# Side-chain swaps in a minibinder against a Chryseobacterium inhibitor I9 protein

The starting design is an 80-residue minibinder that lays its first strand alongside the C-terminal strand of its target, an inhibitor I9 domain-containing protein from Chryseobacterium. All structures and binding effects are computed, not measured, and may be mistaken.

Target: MKTYIAVLKKDIDIENLEKELKKKNIKPAAHYTSIGVVKLESEKPVYQKDFEEYFISVEEDKNIKIE

Starting design: QLNFHGIVILRLEPESAKTPNQRIRFMKKVRKKFKKKGIRARIAFDEDNGFYARFEFLDGAKKLSKKEYVKKIKRILKEL

The predicted pose of the binder on its target:
């Protein structure tokens, strides 16, 4: 199980996106509306090309520790 | 390169942002520091996952690769 961060396109249908994610067994774990990002949980790789209508980009979640 | 849109998303873990006031101050500091560098920083906080920051270059120009932009962002973050 890996976590992915997807950047949303403008004016997308969130409800329809959730349906499409469910079909592919991708869990929308969080929606950060103020920055236009959804957090995804999936056992398989998540590709932007499978969701071109919805996502600008998809990347694995990266953590930057700041001291 | 047509797939790079000048947007970088990073999850941030500051050492000293445990209280609500510390979180607000951290978010303000990040936004202010990056604005001076021509980078818009928008930050969301989630109690379960911490901070997620969206960094967006104000000019939209693709002067550097995505890897170079990420490296620049990380360098600025270390200056906080």
């Amino acid at each position: 199980m890996k976590t992915y961060i997807a950047v949303l396109k403008k004016d997308i249908d969130i409800e329809n996106l959730e349906k499409e994610l469910k079909k592919k067994n991708i869990k929308p774990a969080a929606h950060y509306t103020s920055i236009g990002v959804v957090k995804l949980e999936s056992e398989k790789p998540v590709y932007q090309k499978d969701f071109e209508e919805y996502f600008i980009s998809v990347e694995e979640d990266k953590n930057i520790k700041i001291e | 390169q047509l797939n790079f849109h000048g947007i970088v998303i990073l999850r941030l873990e500051p050492e000293s942002a445990k209280t609500p006031n510390q979180r607000i101050r951290f978010m303000k500091k990040v936004r202010k520091k990056f604005k001076k560098k021509g980078i818009r920083a928008r930050i969301a906080f989630d109690e379960d996952n911490g901070f997620y920051a969206r960094f967006e270059f104000l000019d939209g120009a693709k002067k550097l690769s995505k890897k170079e932009y990420v490296k620049k962002i990380k360098r600025i973050l270390k200056e906080l």

Binder R11, E13 and E15 form backbone hydrogen bonds along target I64 and I66. Binder I7 and I9 cover a hydrophobic patch of target I5, V7 and V37, while the binder's second and third strands meet target Y32 and I35.

## 1. N49->L

Binder loop residue N49 hydrogen-bonds to target K39. In silico, N49->L should lower affinity relative to the starting design, the current parent. Leucine rests against target Y32 and K39, but the hydrogen bond is gone, as is one between binder D46 and target Y32. Nonpolar contact apparently does not repay these losses.

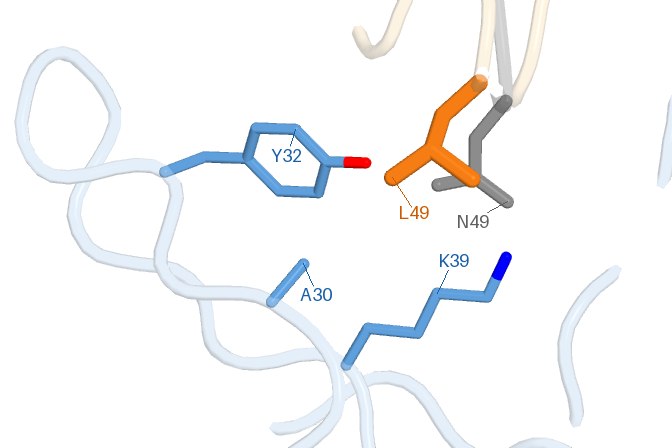
N49->L beside target A30, Y32 and K39, with the old side chain gray, the new one orange and target residues blue. Only one of the repeated predictions is pictured each time, with dashes for its possible hydrogen bonds; only those that persist from model to model count as bonds in the text.

## 2. L10->I, R11->S, A44->S

Binder L10 touches target I64, R11 forms a salt bridge with target D61, and A44 meets target Y32 and I35. With these swaps, the modelled complex seems about as tightly bound, and the parent stays. The bridge disappears, but S11 hydrogen-bonds to target N63 and the K62 backbone, and S44 to target S34, perhaps compensating. I10 still reaches target I64.

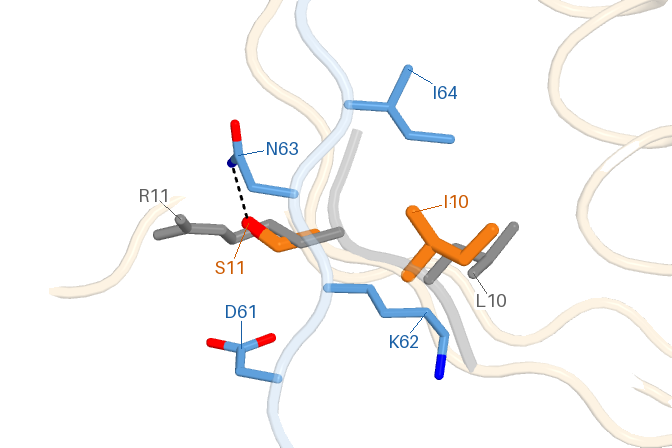
R11->S and L10->I beside target D61, K62, N63 and I64.

## 3. I7->R, D46->S, R54->N

Binder I7 contacts target V7, while D46 and R54 hydrogen-bond to target Y32 and the I35 backbone, respectively. Predicted engagement of the target by this variant wanes. It cannot be placed reliably; charge on the hydrophobic patch or shorter polar side chains could be responsible.

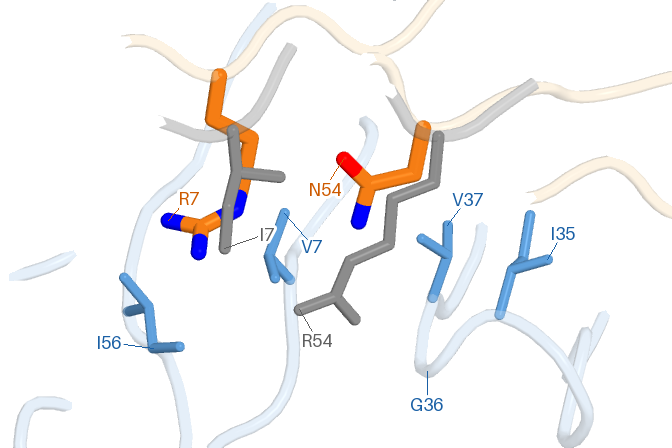
R54->N and I7->R near target V7, I35, V37 and I56.

## 4. I24->R

I24, in the binder's first helix, makes no lasting target contact. The swap is expected to leave the binder about as able to bind, and is not kept. Arginine also stays clear of the target, which probably explains the tolerance.

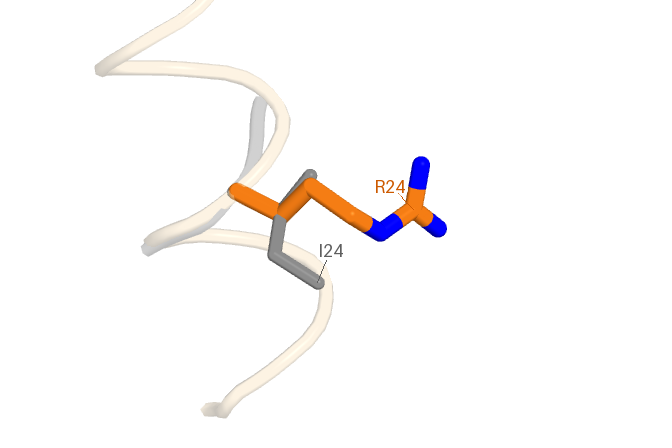
I24->R, with no target residue close enough to draw.

## 5. A44->Y, D46->L, N49->Q

Binder A44 and D46 both touch target Y32, and N49 bonds to target K39. Relative to the parent, the combination is predicted to be highly detrimental to binding. No dependable pose emerges. Crowding near target Y32 or loss of the aspartate is plausible, but no swap is isolated.

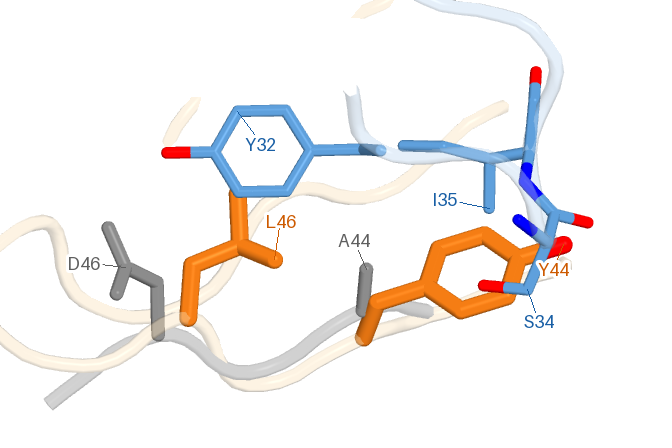
A44->Y and D46->L, laid onto the parent's pose, near target Y32, S34 and I35.

## 6. N49->E

This swap replaces the neutral amide that hydrogen-bonds to target K39 with a longer, acidic side chain. Placed in the parent, it seems strongly favorable to modelled binding, and the variant becomes the new parent. E49 forms a salt bridge with target K39, which presumably outweighs repulsion from nearby target D61. Leucine offered no such charge pairing.

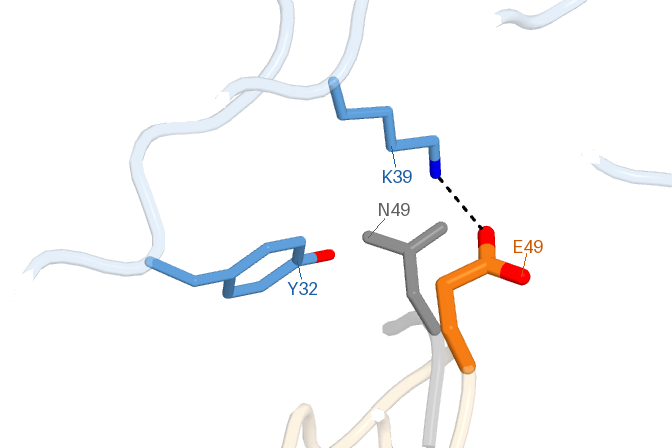
N49->E beside target Y32 and K39.

## 7. I9->V, S16->K, K63->G

In this parent, I9 lies against target I5 and V7, while binder loop residues S16 and K63 lack steady contacts. In silico, these swaps should sharply lower affinity. V9 touches target I5 and V37 but not V7, and binder R11 loses its bridge to target D61. Poorer packing may contribute.

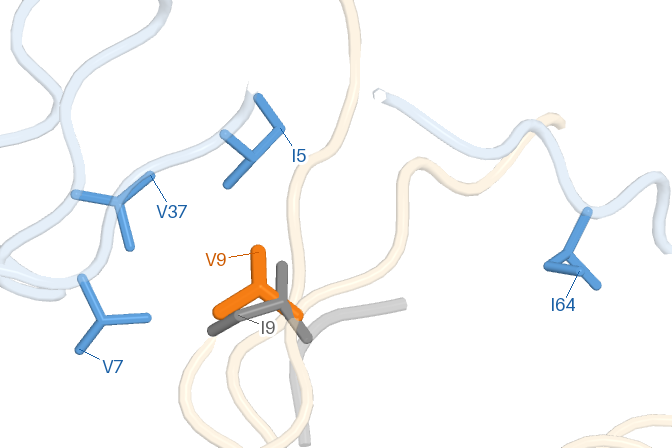
I9->V among target I5, V7, V37 and I64.

## 8. I9->V

Alone, this swap trims one carbon from the side chain covering target I5 and V7. The modelled complex seems more loosely bound. Valine again trades target V7 for V37, suggesting that isoleucine fills the patch better. The drop is smaller than in trial 7, so the loop swaps probably added a cost there.

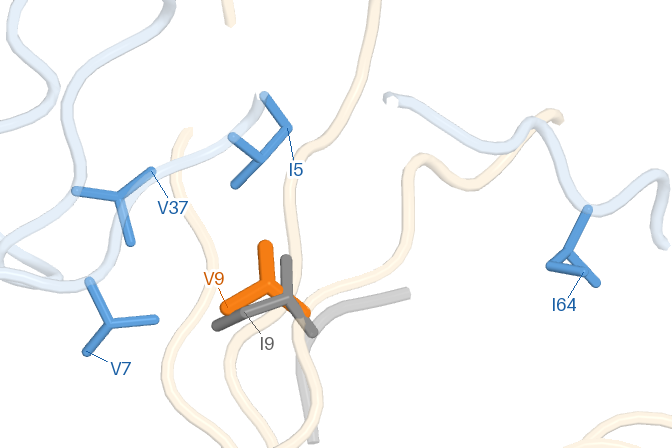
The lone I9->V swap among target I5, V7, V37 and I64.

## 9. H5->L, E49->L, Y52->D

Binder H5 touches target I56 and S57, and E49 pairs with target K39. Binder Y52 contacts target I5, Y32 and I64 and hydrogen-bonds to D61. Predicted engagement by the variant wanes steeply, leaving no trustworthy pose. Likely contributors are the lost salt bridge and an acid replacing the aromatic ring near target D61.

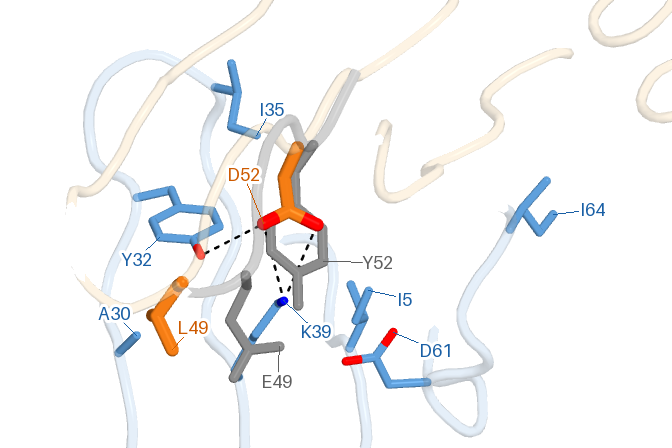
Y52->D and E49->L near target I5, Y32, K39 and D61.

## 10. R11->A

Binder R11 bridges to target D61, touches K65 and pairs with the I64 backbone. The swap is expected to leave the binder far less able to bind. Its placement becomes uncertain. Serine also gave up the bridge in trial 2, alongside other swaps, at no net cost, so alanine's lack of any polar group may matter more than the missing charge.

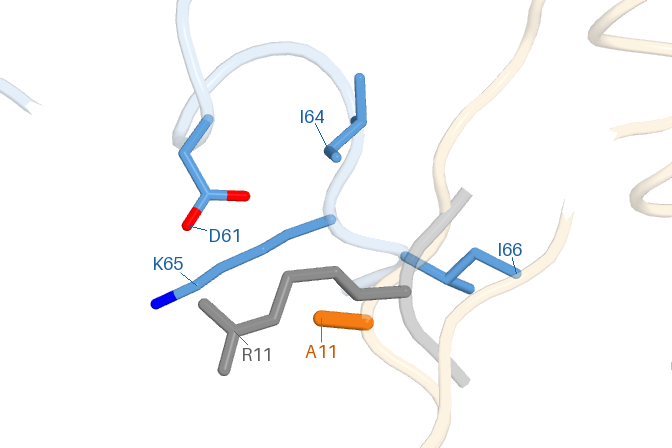
R11->A, laid onto the parent's pose, near target D61, I64, K65 and I66.

## 11. Y52->R

Y52, on the binder's third strand, combines nonpolar packing with a hydrogen bond to target D61. Relative to the parent, Y52->R is predicted to be very detrimental to binding. Arginine bridges to target D61, but binder R11 loses that partner, and the new charge sits near target K39. Repulsion and lost contact with target I64 may outweigh the new bridge.

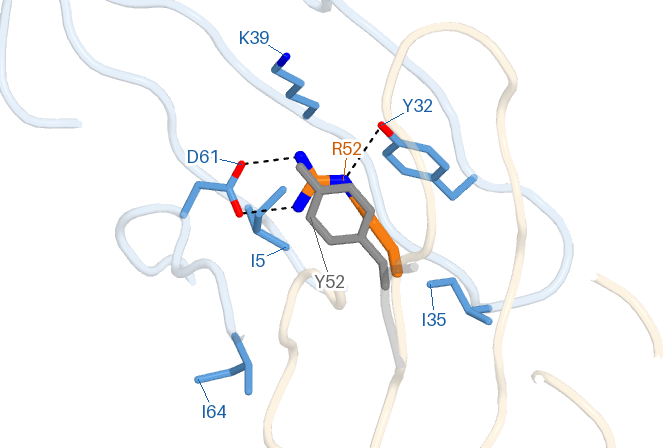
Y52->R among target I5, Y32, K39, D61 and I64.

## 12. L10->K

Binder L10 rests on target I64 and I66. Placed in the parent, L10->K seems strongly unfavorable to computed binding. Lysine retains only target I64, and its charge probably suits these nonpolar neighbors poorly, unlike the isoleucine in trial 2.

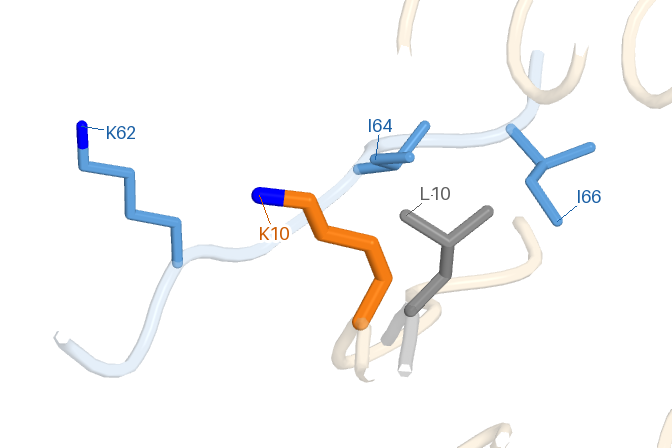
L10->K beside target K62, I64 and I66.

## 13. D46->F

D46, on the binder's second strand, touches and hydrogen-bonds to target Y32. In silico, D46->F should greatly lower affinity. The variant has no reliable pose. Since trials 2 and 4 lost that hydrogen bond without clear cost, the ring's bulk or the missing charge is a likelier cause.

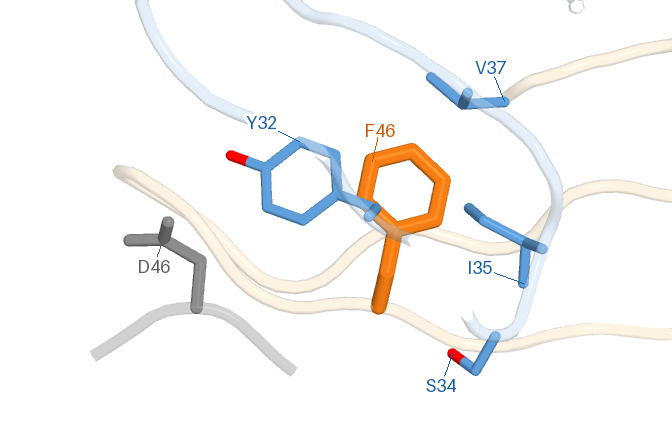
D46->F, laid onto the parent's pose, near target Y32, S34, I35 and V37.

## 14. E13->Q, E15->K, F45->P

In the current parent, none of these binder residues holds a steady target contact. With the three swaps, the modelled complex seems more tightly bound, and all are carried forward. Q13 makes backbone hydrogen bonds with target I64 and I66, and K15 bonds to target I66 and touches E67. P45 only grazes target Y32, while binder R11 exchanges its salt bridge for bonds to target K62 and N63. Less negative charge near target E67 may steady the strand pairing, though no single swap can be credited.

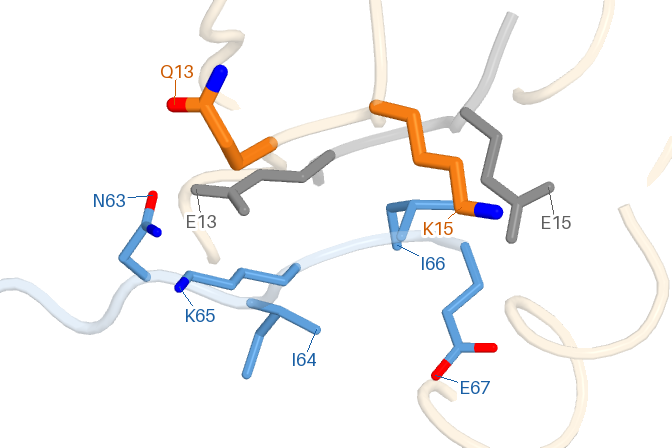
E13->Q and E15->K along target N63 to E67.

## 15. H5->N, K62->E, K63->G

Binder H5 touches target I56, whereas the binder's K62 and K63 have no stable partners. Predicted engagement persists essentially unchanged, and the parent is retained. N5 still meets target I56 and the other two remain uninvolved, which may explain the neutrality.

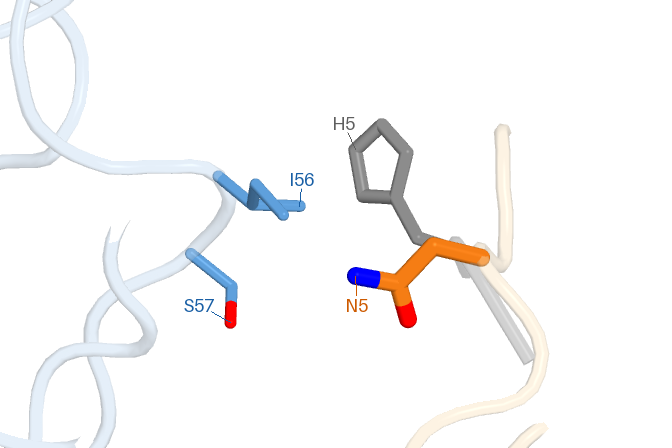
H5->N beside target I56 and S57.

## 16. I7->V, R42->Y, D46->L

Binder I7 contacts target V7, R42 bonds to the target S34 backbone, and D46 now bridges to target K39 besides bonding to Y32. The variant is expected to be much less able to bind. Valine scarcely reaches target V7, and Y42 and L46 touch target I35 and Y32, respectively, without the polar bonds. Any of these losses could contribute.

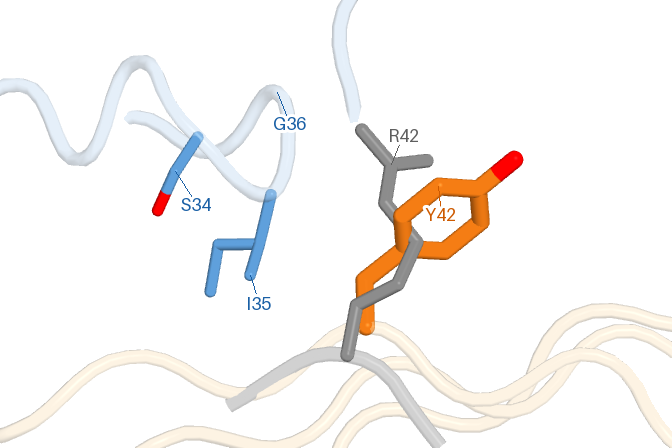
R42->Y beside target S34, I35 and G36.

## 17. H5->N, Q13->R, E49->N

Binder H5 meets target I56, Q13 pairs with target I64 and I66, and E49 has no steady contact in this parent. Together the swaps are predicted to be highly detrimental to binding. R13 keeps only the bond to target I64, and N5 merely brushes target I56 and S57. Frayed strand pairing may be responsible. N49 gains no partner, so the contacts do not reveal any cost of removing that charge.

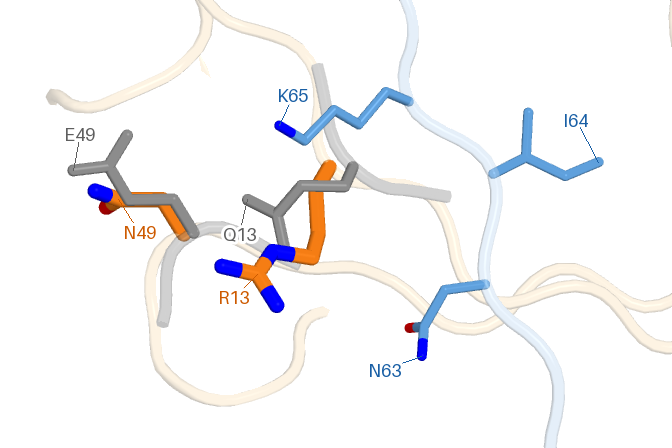
Q13->R and E49->N, with target N63, I64 and K65.

## The best design and what the target favors

The best design comes from trial 14. It carries E13->Q, E15->K, F45->P and N49->E, and is predicted to bind far better than the start.

Final design: QLNFHGIVILRLQPKSAKTPNQRIRFMKKVRKKFKKKGIRARIAPDEDEGFYARFEFLDGAKKLSKKEYVKKIKRILKEL

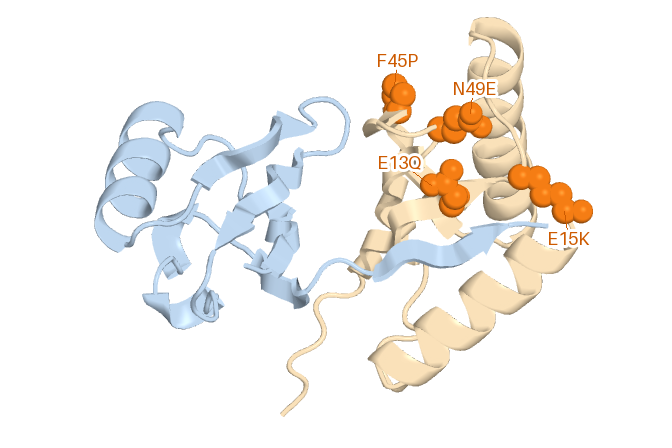
The final complex, with the target pale blue, the binder pale orange and side chains that differ from the start as orange spheres.

The predictions favor a binder strand paired with the backbone of target K62, I64 and I66, with a polar side chain at binder position 11 and, tested only together, Q13, K15 and P45. Nonpolar side chains support this pairing: isoleucine at binder position 9, probably also at 7, and leucine or possibly isoleucine at 10.

Around target Y32 and K39, they favor acids at binder positions 46 and 49, although the one bridging to K39 varies, and tyrosine at 52. Binder R42 and R54 bond to the target's S34–I35 loop, but neither is tested alone. The changes to avoid are positive charge at binder position 10 or 52, a shortened side chain at 9, alanine at 11, and bulky nonpolar residues at 46 or 49.